Substitutions in a nanobody against DNA gyrase subunit A

The target is DNA gyrase subunit A from Microbacterium.

Target sequence: MTADRKNLLTRREIVAAYVAVLDRLDEFVQICATTQGGRDQVRAAVQDAFGLTEIPSEAVLTMQMHRLSPPERQKVRDELAALDAEIERNGY

Starting nanobody, numbered sequentially along the chain: EVQLVESGGGLVQAGGSLGLSCSASGLSFDDLFMGWYRQAPGKQREFVARITSDGSTDYADTVKGRFTISRDNAKNTVYLQMNSLKPEDTAVYYCSSFDFFLDEYWGQGTLVTVSS

Co-folded model of the target and the binder:
């Protein structure tokens, strides 16, 4: 797989996970606040609840908190749409 | 500023082994994953292997079972152990990093030549 394809698909997975978490924010916060154990256990619980692969599950735990605002949520959705258009344009 | 420096490249006979390393430095280095890519003459740069900060790995089909990626988080260093090398593994090998802000960083590359 070319580096460009690999990186584009990886970025798309991460941004899609941001959208999924932002769309179910109360559930995300509840998992983070109530999962027993450390960071690894929280990541695994988030991964399971949202159906994520490992890289996106780590990325949502490090998502910048300013992304929660309504204008920033819309920017994340717009970014996902732009990534999907680029993937379609390149036939990936 | 994040800097990635590869080392360990060189000339090796087919069937041989070679270990690469990549040191990451900068003010504060945080990564989602680090990885190795390669570019053979006249070809596009291709994915080789990646490892997340917690140690999960992903490999290109062409290197599975022959290459092993590992990391030492205390040193911010990623390793690529290459075994059973073939002439088609000849390339410039690049270290890469993807940080928490989704910024990509690249090293300058290290040449690996596998002679038949």
């Amino acid at each position: 797989m070319t580096a460009d394809r690999k990186n584009l698909l990886t970025r798309r997975e991460i941004v899609a996970a941001y959208v999924a978490v932002l769309d179910r924010l109360d559930e995300f916060v509840q998992i983070c606040a109530t999962t027993q154990g450390g960071r690894d256990q929280v990541r695994a619980a988030v991964q399971d609840a949202f159906g994520l692969t490992e890289i996106p599950s780590e990325a949502v735990l490090t998502m910048q908190m300013h992304r929660l605002s309504p204008p920033e949520r819309q920017k994340v959705r717009d970014e996902l749409a732009a990534l999907d258009a680029e993937i379609e344009r390149n036939g990936y | 500023e994040v800097q990635l420096v590869e080392s360990g490249g060189g000339l090796v006979q087919a069937g041989g082994s070679l270990g690469l390393s990549c040191s990451a430095s900068g003010l504060s280095f945080d990564d989602l994953f680090m990885g190795w890519y390669r570019q053979a003459p006249g070809k596009q740069r291709e994915f080789v292997a990646r490892i997340t900060s917690d140690g999960s790995t992903d490999y290109a089909d062409t290197v599975k079972g022959r290459f092993t990626i590992s990391r030492d988080n205390a040193k911010n260093t990623v390793y690529l152990q290459m075994n059973s090398l073939k002439p088609e593994d000849t390339a410039v090998y690049y270290c890469s990093s993807f940080d928490f802000f989704l910024d990509e960083y690249w090293g300058q590359g290290t040449l690996v030549t596998v002679s038949s």

All structures and outcomes here are computed predictions, and none has been confirmed by experiment.

The first variant carries p.Asp58Tyr in CDR2, where the binder's aspartate forms a salt bridge with target Lys6. The predicted binding outcome, compared with the starting design, is a large loss. The variant has no reliable placement on the target. A likely cause is that neutral tyrosine cannot pair with the lysine's positive charge.

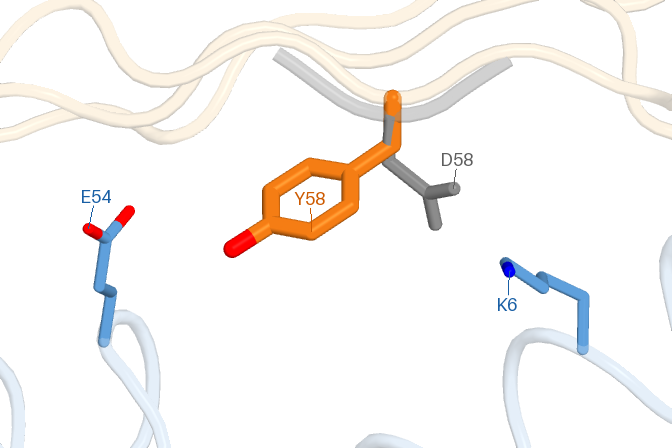
The p.Asp58Tyr variant is laid onto the earlier design's pose, with the old side chain gray, the new one orange, and target Lys6 and Glu54 blue. The close-ups each come from a single predicted structure, whose polar contacts are dashed; the description keeps to bonds found in a majority of the models.

In CDR1, p.Leu32Asn replaces a leucine that rests against target Glu58 and Ala59. With it in place, the binder is predicted to fall far short of the running best, still the starting design. No dependable pose emerges, but polar asparagine is probably a poor substitute for leucine's nonpolar packing.

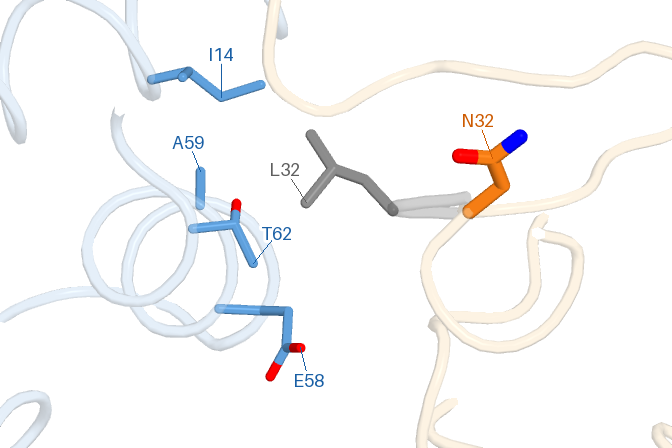
The p.Leu32Asn substitution is overlaid on the earlier pose beside target Ile14, Glu58, Ala59 and Thr62.

The next variant combines p.Arg50Tyr, p.Asp58Gly, p.Phe101Tyr and p.Glu104Asp. Binder Arg50 hydrogen bonds to target Thr10 and touches target Ile55, while Asp58 pairs with target Lys6. In CDR3, Phe101 meets target Gln64, and Glu104 bonds to target Asn7 and Arg11. The verdict is greatly reduced predicted binding. The pose is uncertain, and although several polar contacts are at stake, no single substitution can be blamed.

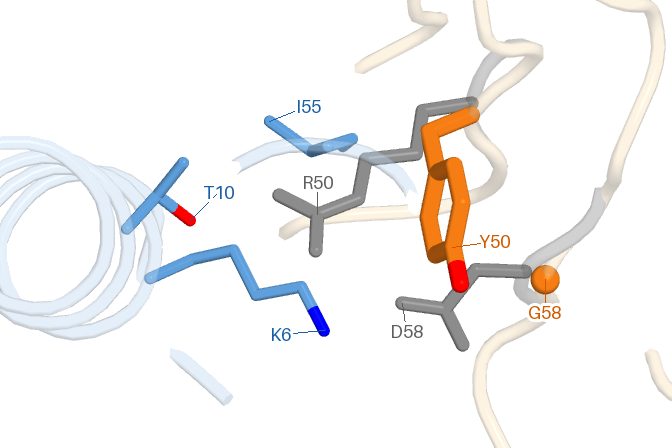
The p.Arg50Tyr and p.Asp58Gly substitutions are overlaid on the earlier pose near target Lys6, Thr10 and Ile55.

In CDR3, p.Phe98Leu replaces a ring lying against target Arg11 and Ile14. Relative to the running best, the computed outcome is a gain in binding, and the substitution is carried forward. Leucine only grazes those residues. At target Asn7, binder Tyr37 gains packing while Glu104 loses its hydrogen bond. These contacts do not clearly explain the gain.

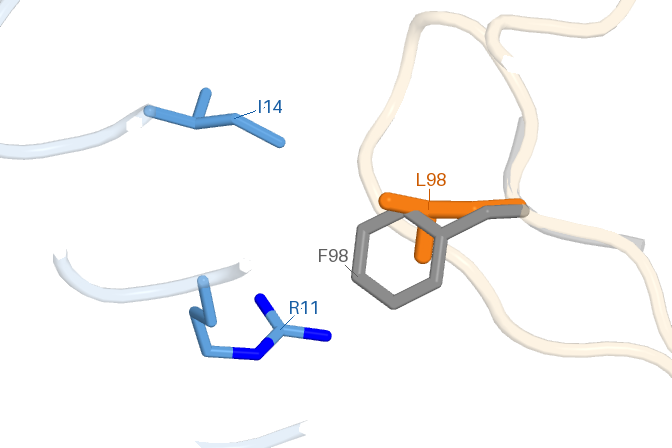
The p.Phe98Leu substitution is shown with target Arg11 and Ile14.

Another variant joins p.Leu32Ile, p.Asp58Ser, p.Phe100Gly and p.Leu102Val. Binder Leu32 touches target Glu58 and Ala59, Asp58 pairs with target Lys6, and Phe100 leans on target Thr62. Binder Leu102 contacts target Ile14 and Tyr18, with a backbone hydrogen bond to target Arg11. So altered, the binder is expected to underperform the running best by a wide margin. It cannot be placed with confidence. Lost CDR3 bulk and the missing charge are both plausible causes.

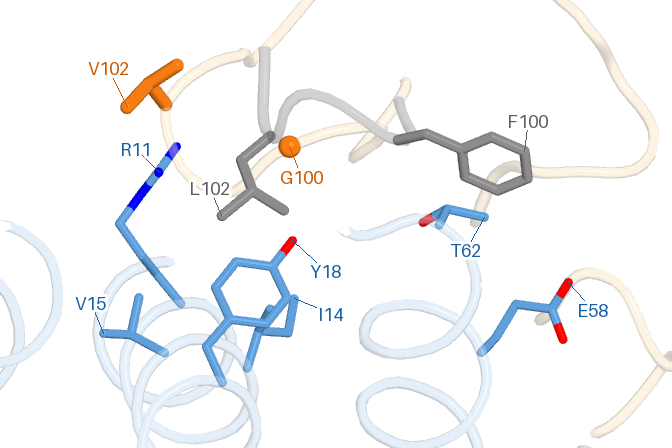
The p.Leu102Val and p.Phe100Gly substitutions are overlaid on the earlier pose with target Arg11, Ile14, Val15, Tyr18, Glu58 and Thr62.

Next come p.Arg50Gln, p.Leu98Phe, p.Phe101Met and p.Leu102Asn together. Binder Arg50 engages target Thr10 and Ile55 near the like charge of target Lys6. Binder Leu98 brushes target Arg11 and Ile14, Phe101 meets target Gln64, and Leu102 contacts target Arg11, Ile14 and Tyr18. The modelled verdict is much weaker binding, and no trustworthy pose results. Any relief from removing arginine's charge seems outweighed, though the individual effects cannot be separated.

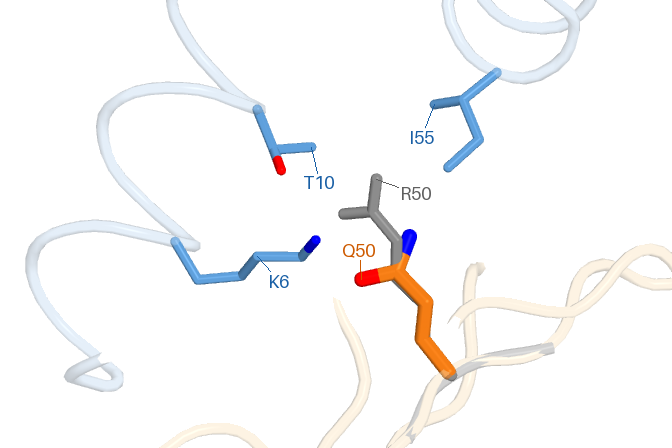
The p.Arg50Gln substitution is overlaid on the earlier pose beside target Lys6, Thr10 and Ile55.

In CDR2, p.Thr52Val swaps a hydroxyl for a methyl group on a residue touching target Ile55. Against the running best, the predicted outcome is a large loss. Valine keeps that contact, and binder Leu32 and Phe100 gain packing, but binder Ser56 loses its hydrogen bond to target Glu54. Because threonine and valine are so similar in shape, the hydroxyl probably matters beside this acidic stretch of the target.

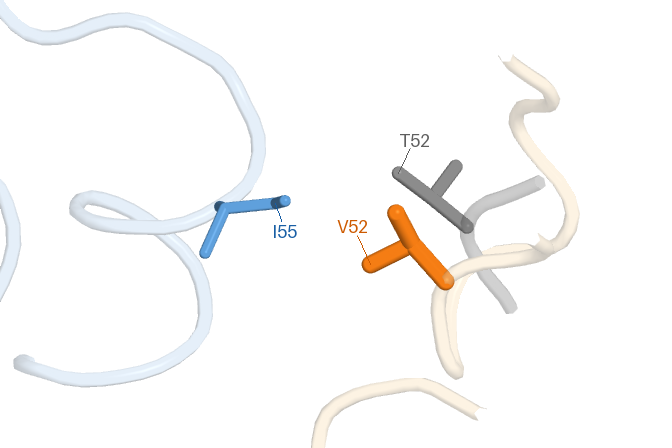
The p.Thr52Val substitution is shown with target Ile55.

The substitution p.Phe101Tyr adds a hydroxyl to the CDR3 ring that lies against target Gln64. With it, the binder is predicted to outbind the running best, so Tyr101 is kept alongside Leu98. The ring still meets target Gln64, and binder Glu104 regains its hydrogen bond to target Asn7. A more polar ring may suit the neighboring glutamine, although tyrosine shows no hydrogen bond of its own to the target.

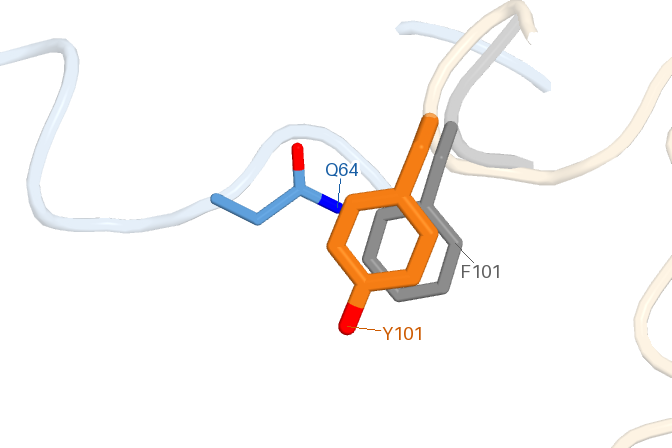
The p.Phe101Tyr substitution is shown with target Gln64.

The next variant combines p.Phe33Tyr, p.Thr52Ser, p.Asp54Ala and p.Ser56Phe. Binder Phe33 touches target Thr10 and Ile55, and Thr52 also meets that isoleucine. Binder Asp54 sits near the like charges of target Asp40 and Glu54, and binder Ser56 hydrogen bonds to the latter. The verdict is improved predicted binding, and all four are carried forward.

Binder Tyr33 keeps the old ring's contacts, and Phe56 spreads over target Arg43, Glu54 and Glu58. Target Glu58 loses contact with binder Leu32 but now hydrogen bonds to binder Ser52, Ser53 and the Ala54 backbone. Less charge repulsion, new hydrogen bonds and broader packing could each help, but none is tested separately.

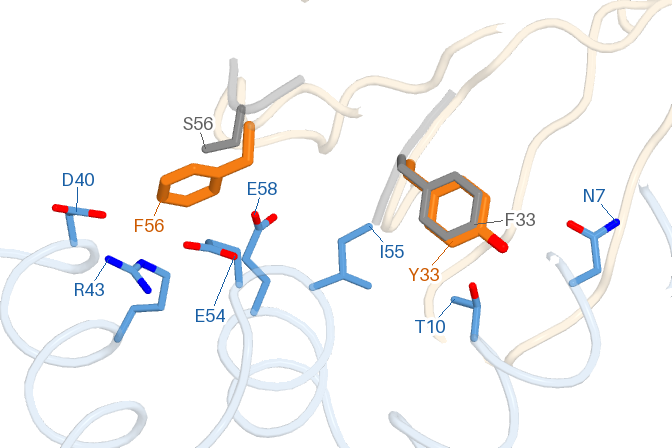
The p.Phe33Tyr and p.Ser56Phe substitutions are shown with target Asn7, Thr10, Asp40, Arg43, Glu54, Ile55 and Glu58.

Now p.Tyr33Val, p.Arg50Glu, p.Ser52Arg and p.Leu102Gln arrive together. Binder Tyr33 and Arg50 both contact target Thr10 and Ile55, Ser52 bonds to target Glu58, and Leu102 nestles against target Arg11, Ile14 and Tyr18. The computed outcome, relative to the running best, is a large loss. No reliable pose is found. Changing size, charge and polarity at once probably disturbs several parts of the interface.

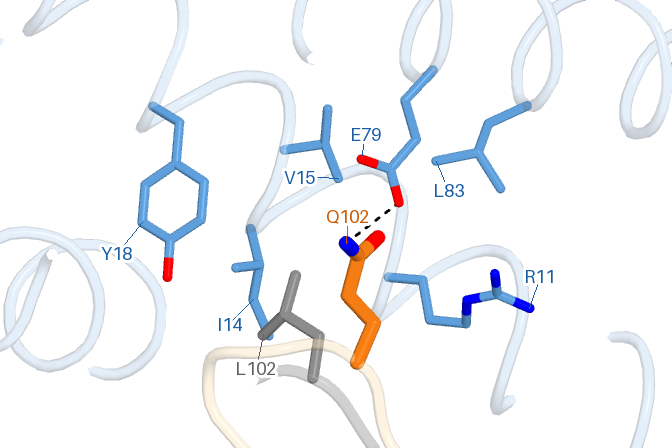
The p.Leu102Gln substitution is shown with target Arg11, Ile14, Val15, Tyr18, Glu79 and Leu83.

Another combination is p.Arg50Asn, p.Ser53Arg, p.Ala54Tyr and p.Leu102Ile. Binder Arg50 reaches target Thr10 and Ile55, Ser53 and Ala54 bond to target Glu58, and Leu102 contacts target Arg11, Ile14 and Tyr18. This binder is predicted to trail the running best badly.

Binder Asn50 and Arg53 scarcely contact the target, while Tyr54 keeps the backbone bond and also reaches target Arg39 and Arg43. Binder Ile102 trades target Ile14 for Val15 and loses its backbone bond to target Arg11. The lost hydrogen bonds may outweigh the added packing, though no substitution is isolated.

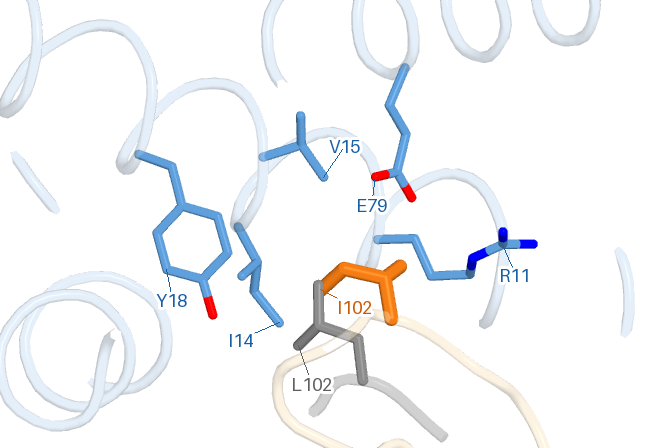
The p.Leu102Ile substitution is shown with target Arg11, Ile14, Val15, Tyr18 and Glu79.

On its own, p.Leu102Gln replaces the leucine lying against target Arg11, Ile14 and Tyr18. The verdict is sharply reduced predicted binding. Glutamine merely skims target Arg11, and the backbone bond there is gone. This largely nonpolar patch of target helix seems to need a hydrophobic partner, which an amide of similar size cannot supply.

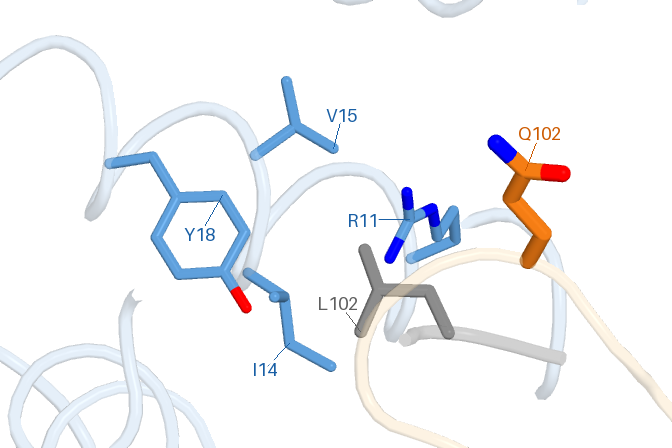
The p.Leu102Gln substitution is shown with target Arg11, Ile14, Val15 and Tyr18.

Also taken alone, p.Tyr33Val replaces the ring touching target Thr10 and Ile55. Compared with the running best, the modelled outcome is a large loss. Valine keeps only the contact with target Ile55. Phenylalanine and tyrosine both span the two target helices here, and valine is probably too short to do so.

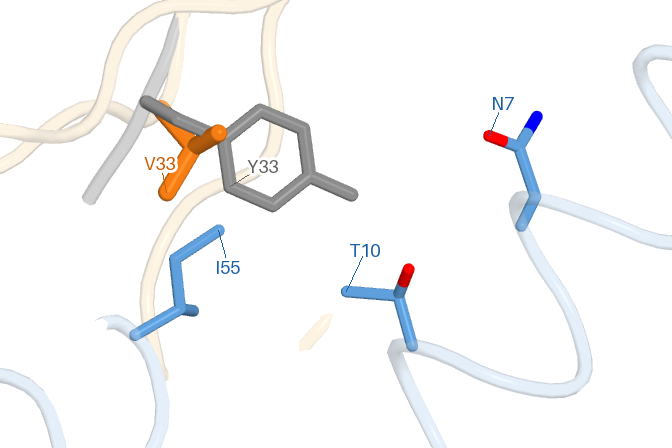
The p.Tyr33Val substitution is shown with target Asn7, Thr10 and Ile55.

The substitution p.Leu32Tyr changes a leucine that now rests on target Ala59 alone. With tyrosine there, the binder is expected to bind far less well than the running best. The ring finds no stable target contact, binder Phe100 loses a backbone hydrogen bond to target Gln64, and binder Leu102 parts from target Tyr18. The larger side chain may unsettle how CDR3 sits.

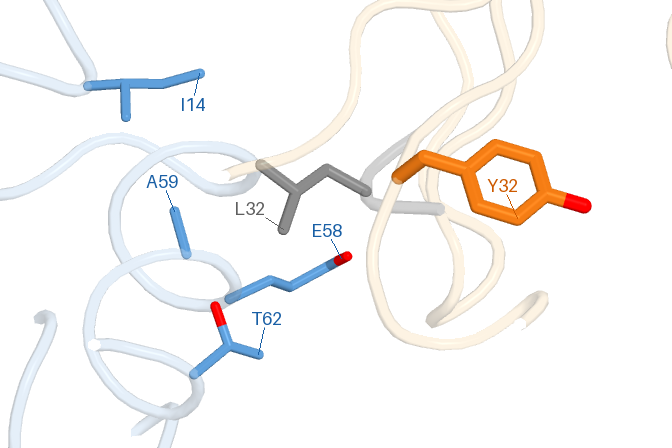
The p.Leu32Tyr substitution is shown with target Ile14, Glu58, Ala59 and Thr62.

With p.Leu32Arg, the same leucine beside target Ala59 gives way to a long, positive side chain. The computed verdict is greatly reduced binding. Arginine makes no lasting contact, even with nearby target Glu58, and the same CDR3 contacts disappear. Together with the asparagine and tyrosine results, this suggests that the site favors a medium-sized aliphatic residue.

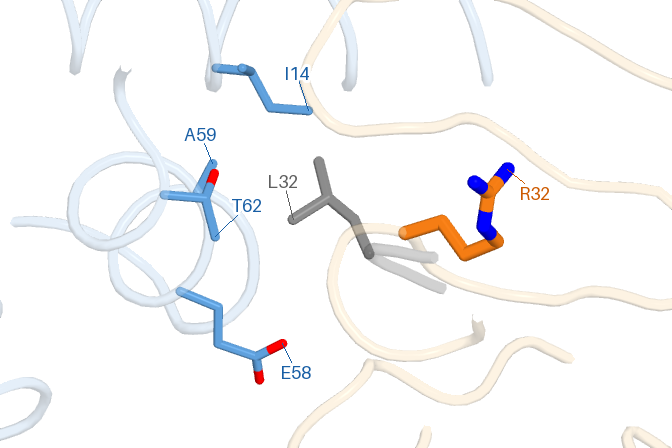
The p.Leu32Arg substitution is shown with target Ile14, Glu58, Ala59 and Thr62.

In CDR3, p.Phe100Gly replaces a residue that leans on target Thr62 and shares a backbone hydrogen bond with target Gln64. The predicted outcome against the running best is a loss. Glycine keeps neither contact and only brushes target Tyr18. Removing the ring likely costs packing and loosens the loop.

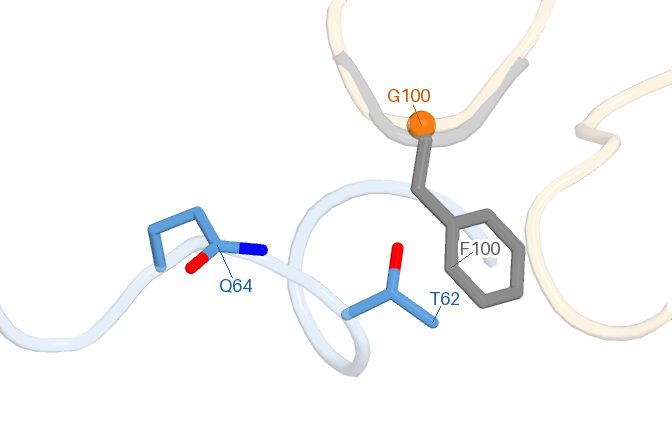
The p.Phe100Gly substitution is shown with target Thr62 and Gln64.

The best design overall carries p.Phe33Tyr, p.Thr52Ser, p.Asp54Ala, p.Ser56Phe, p.Phe98Leu and p.Phe101Tyr. It is predicted to bind far better than the start, with a confidently modelled interface.

Final sequence: EVQLVESGGGLVQAGGSLGLSCSASGLSFDDLYMGWYRQAPGKQREFVARISSAGFTDYADTVKGRFTISRDNAKNTVYLQMNSLKPEDTAVYYCSSLDFYLDEYWGQGTLVTVSS

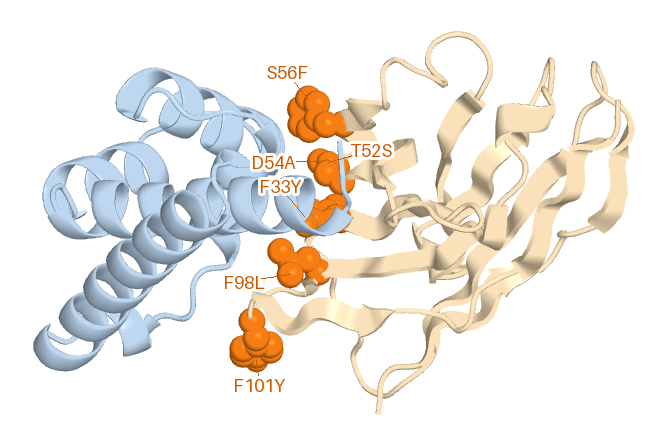
The final complex is shown with the target pale blue, the binder pale orange, and side chains that differ from the start as orange spheres.

The predictions favor leucine at binder position 102 against target Arg11, Ile14 and Tyr18, and another at 32 beside target Ala59. They favor aromatic residues at 33 across target Thr10 and Ile55 and at 100 on target Thr62, with tyrosine at 101 and leucine at 98 each preferred to phenylalanine. Binder Asp58 is best kept opposite target Lys6. Keeping binder Arg50 also looks prudent, though it is only replaced in combinations. As a group, small hydroxyl-bearing residues at 52 and 53, alanine at 54 and phenylalanine at 56 suit the surface around target Glu58. Framework residues Tyr37, Gln44, Arg45 and Phe47 contact the start of the target chain but remain untested.

The predictions argue against glutamine at binder position 102, polar or bulky residues at 32, valine at 33 or 52, glycine at 100, and giving up the negative charge at 58.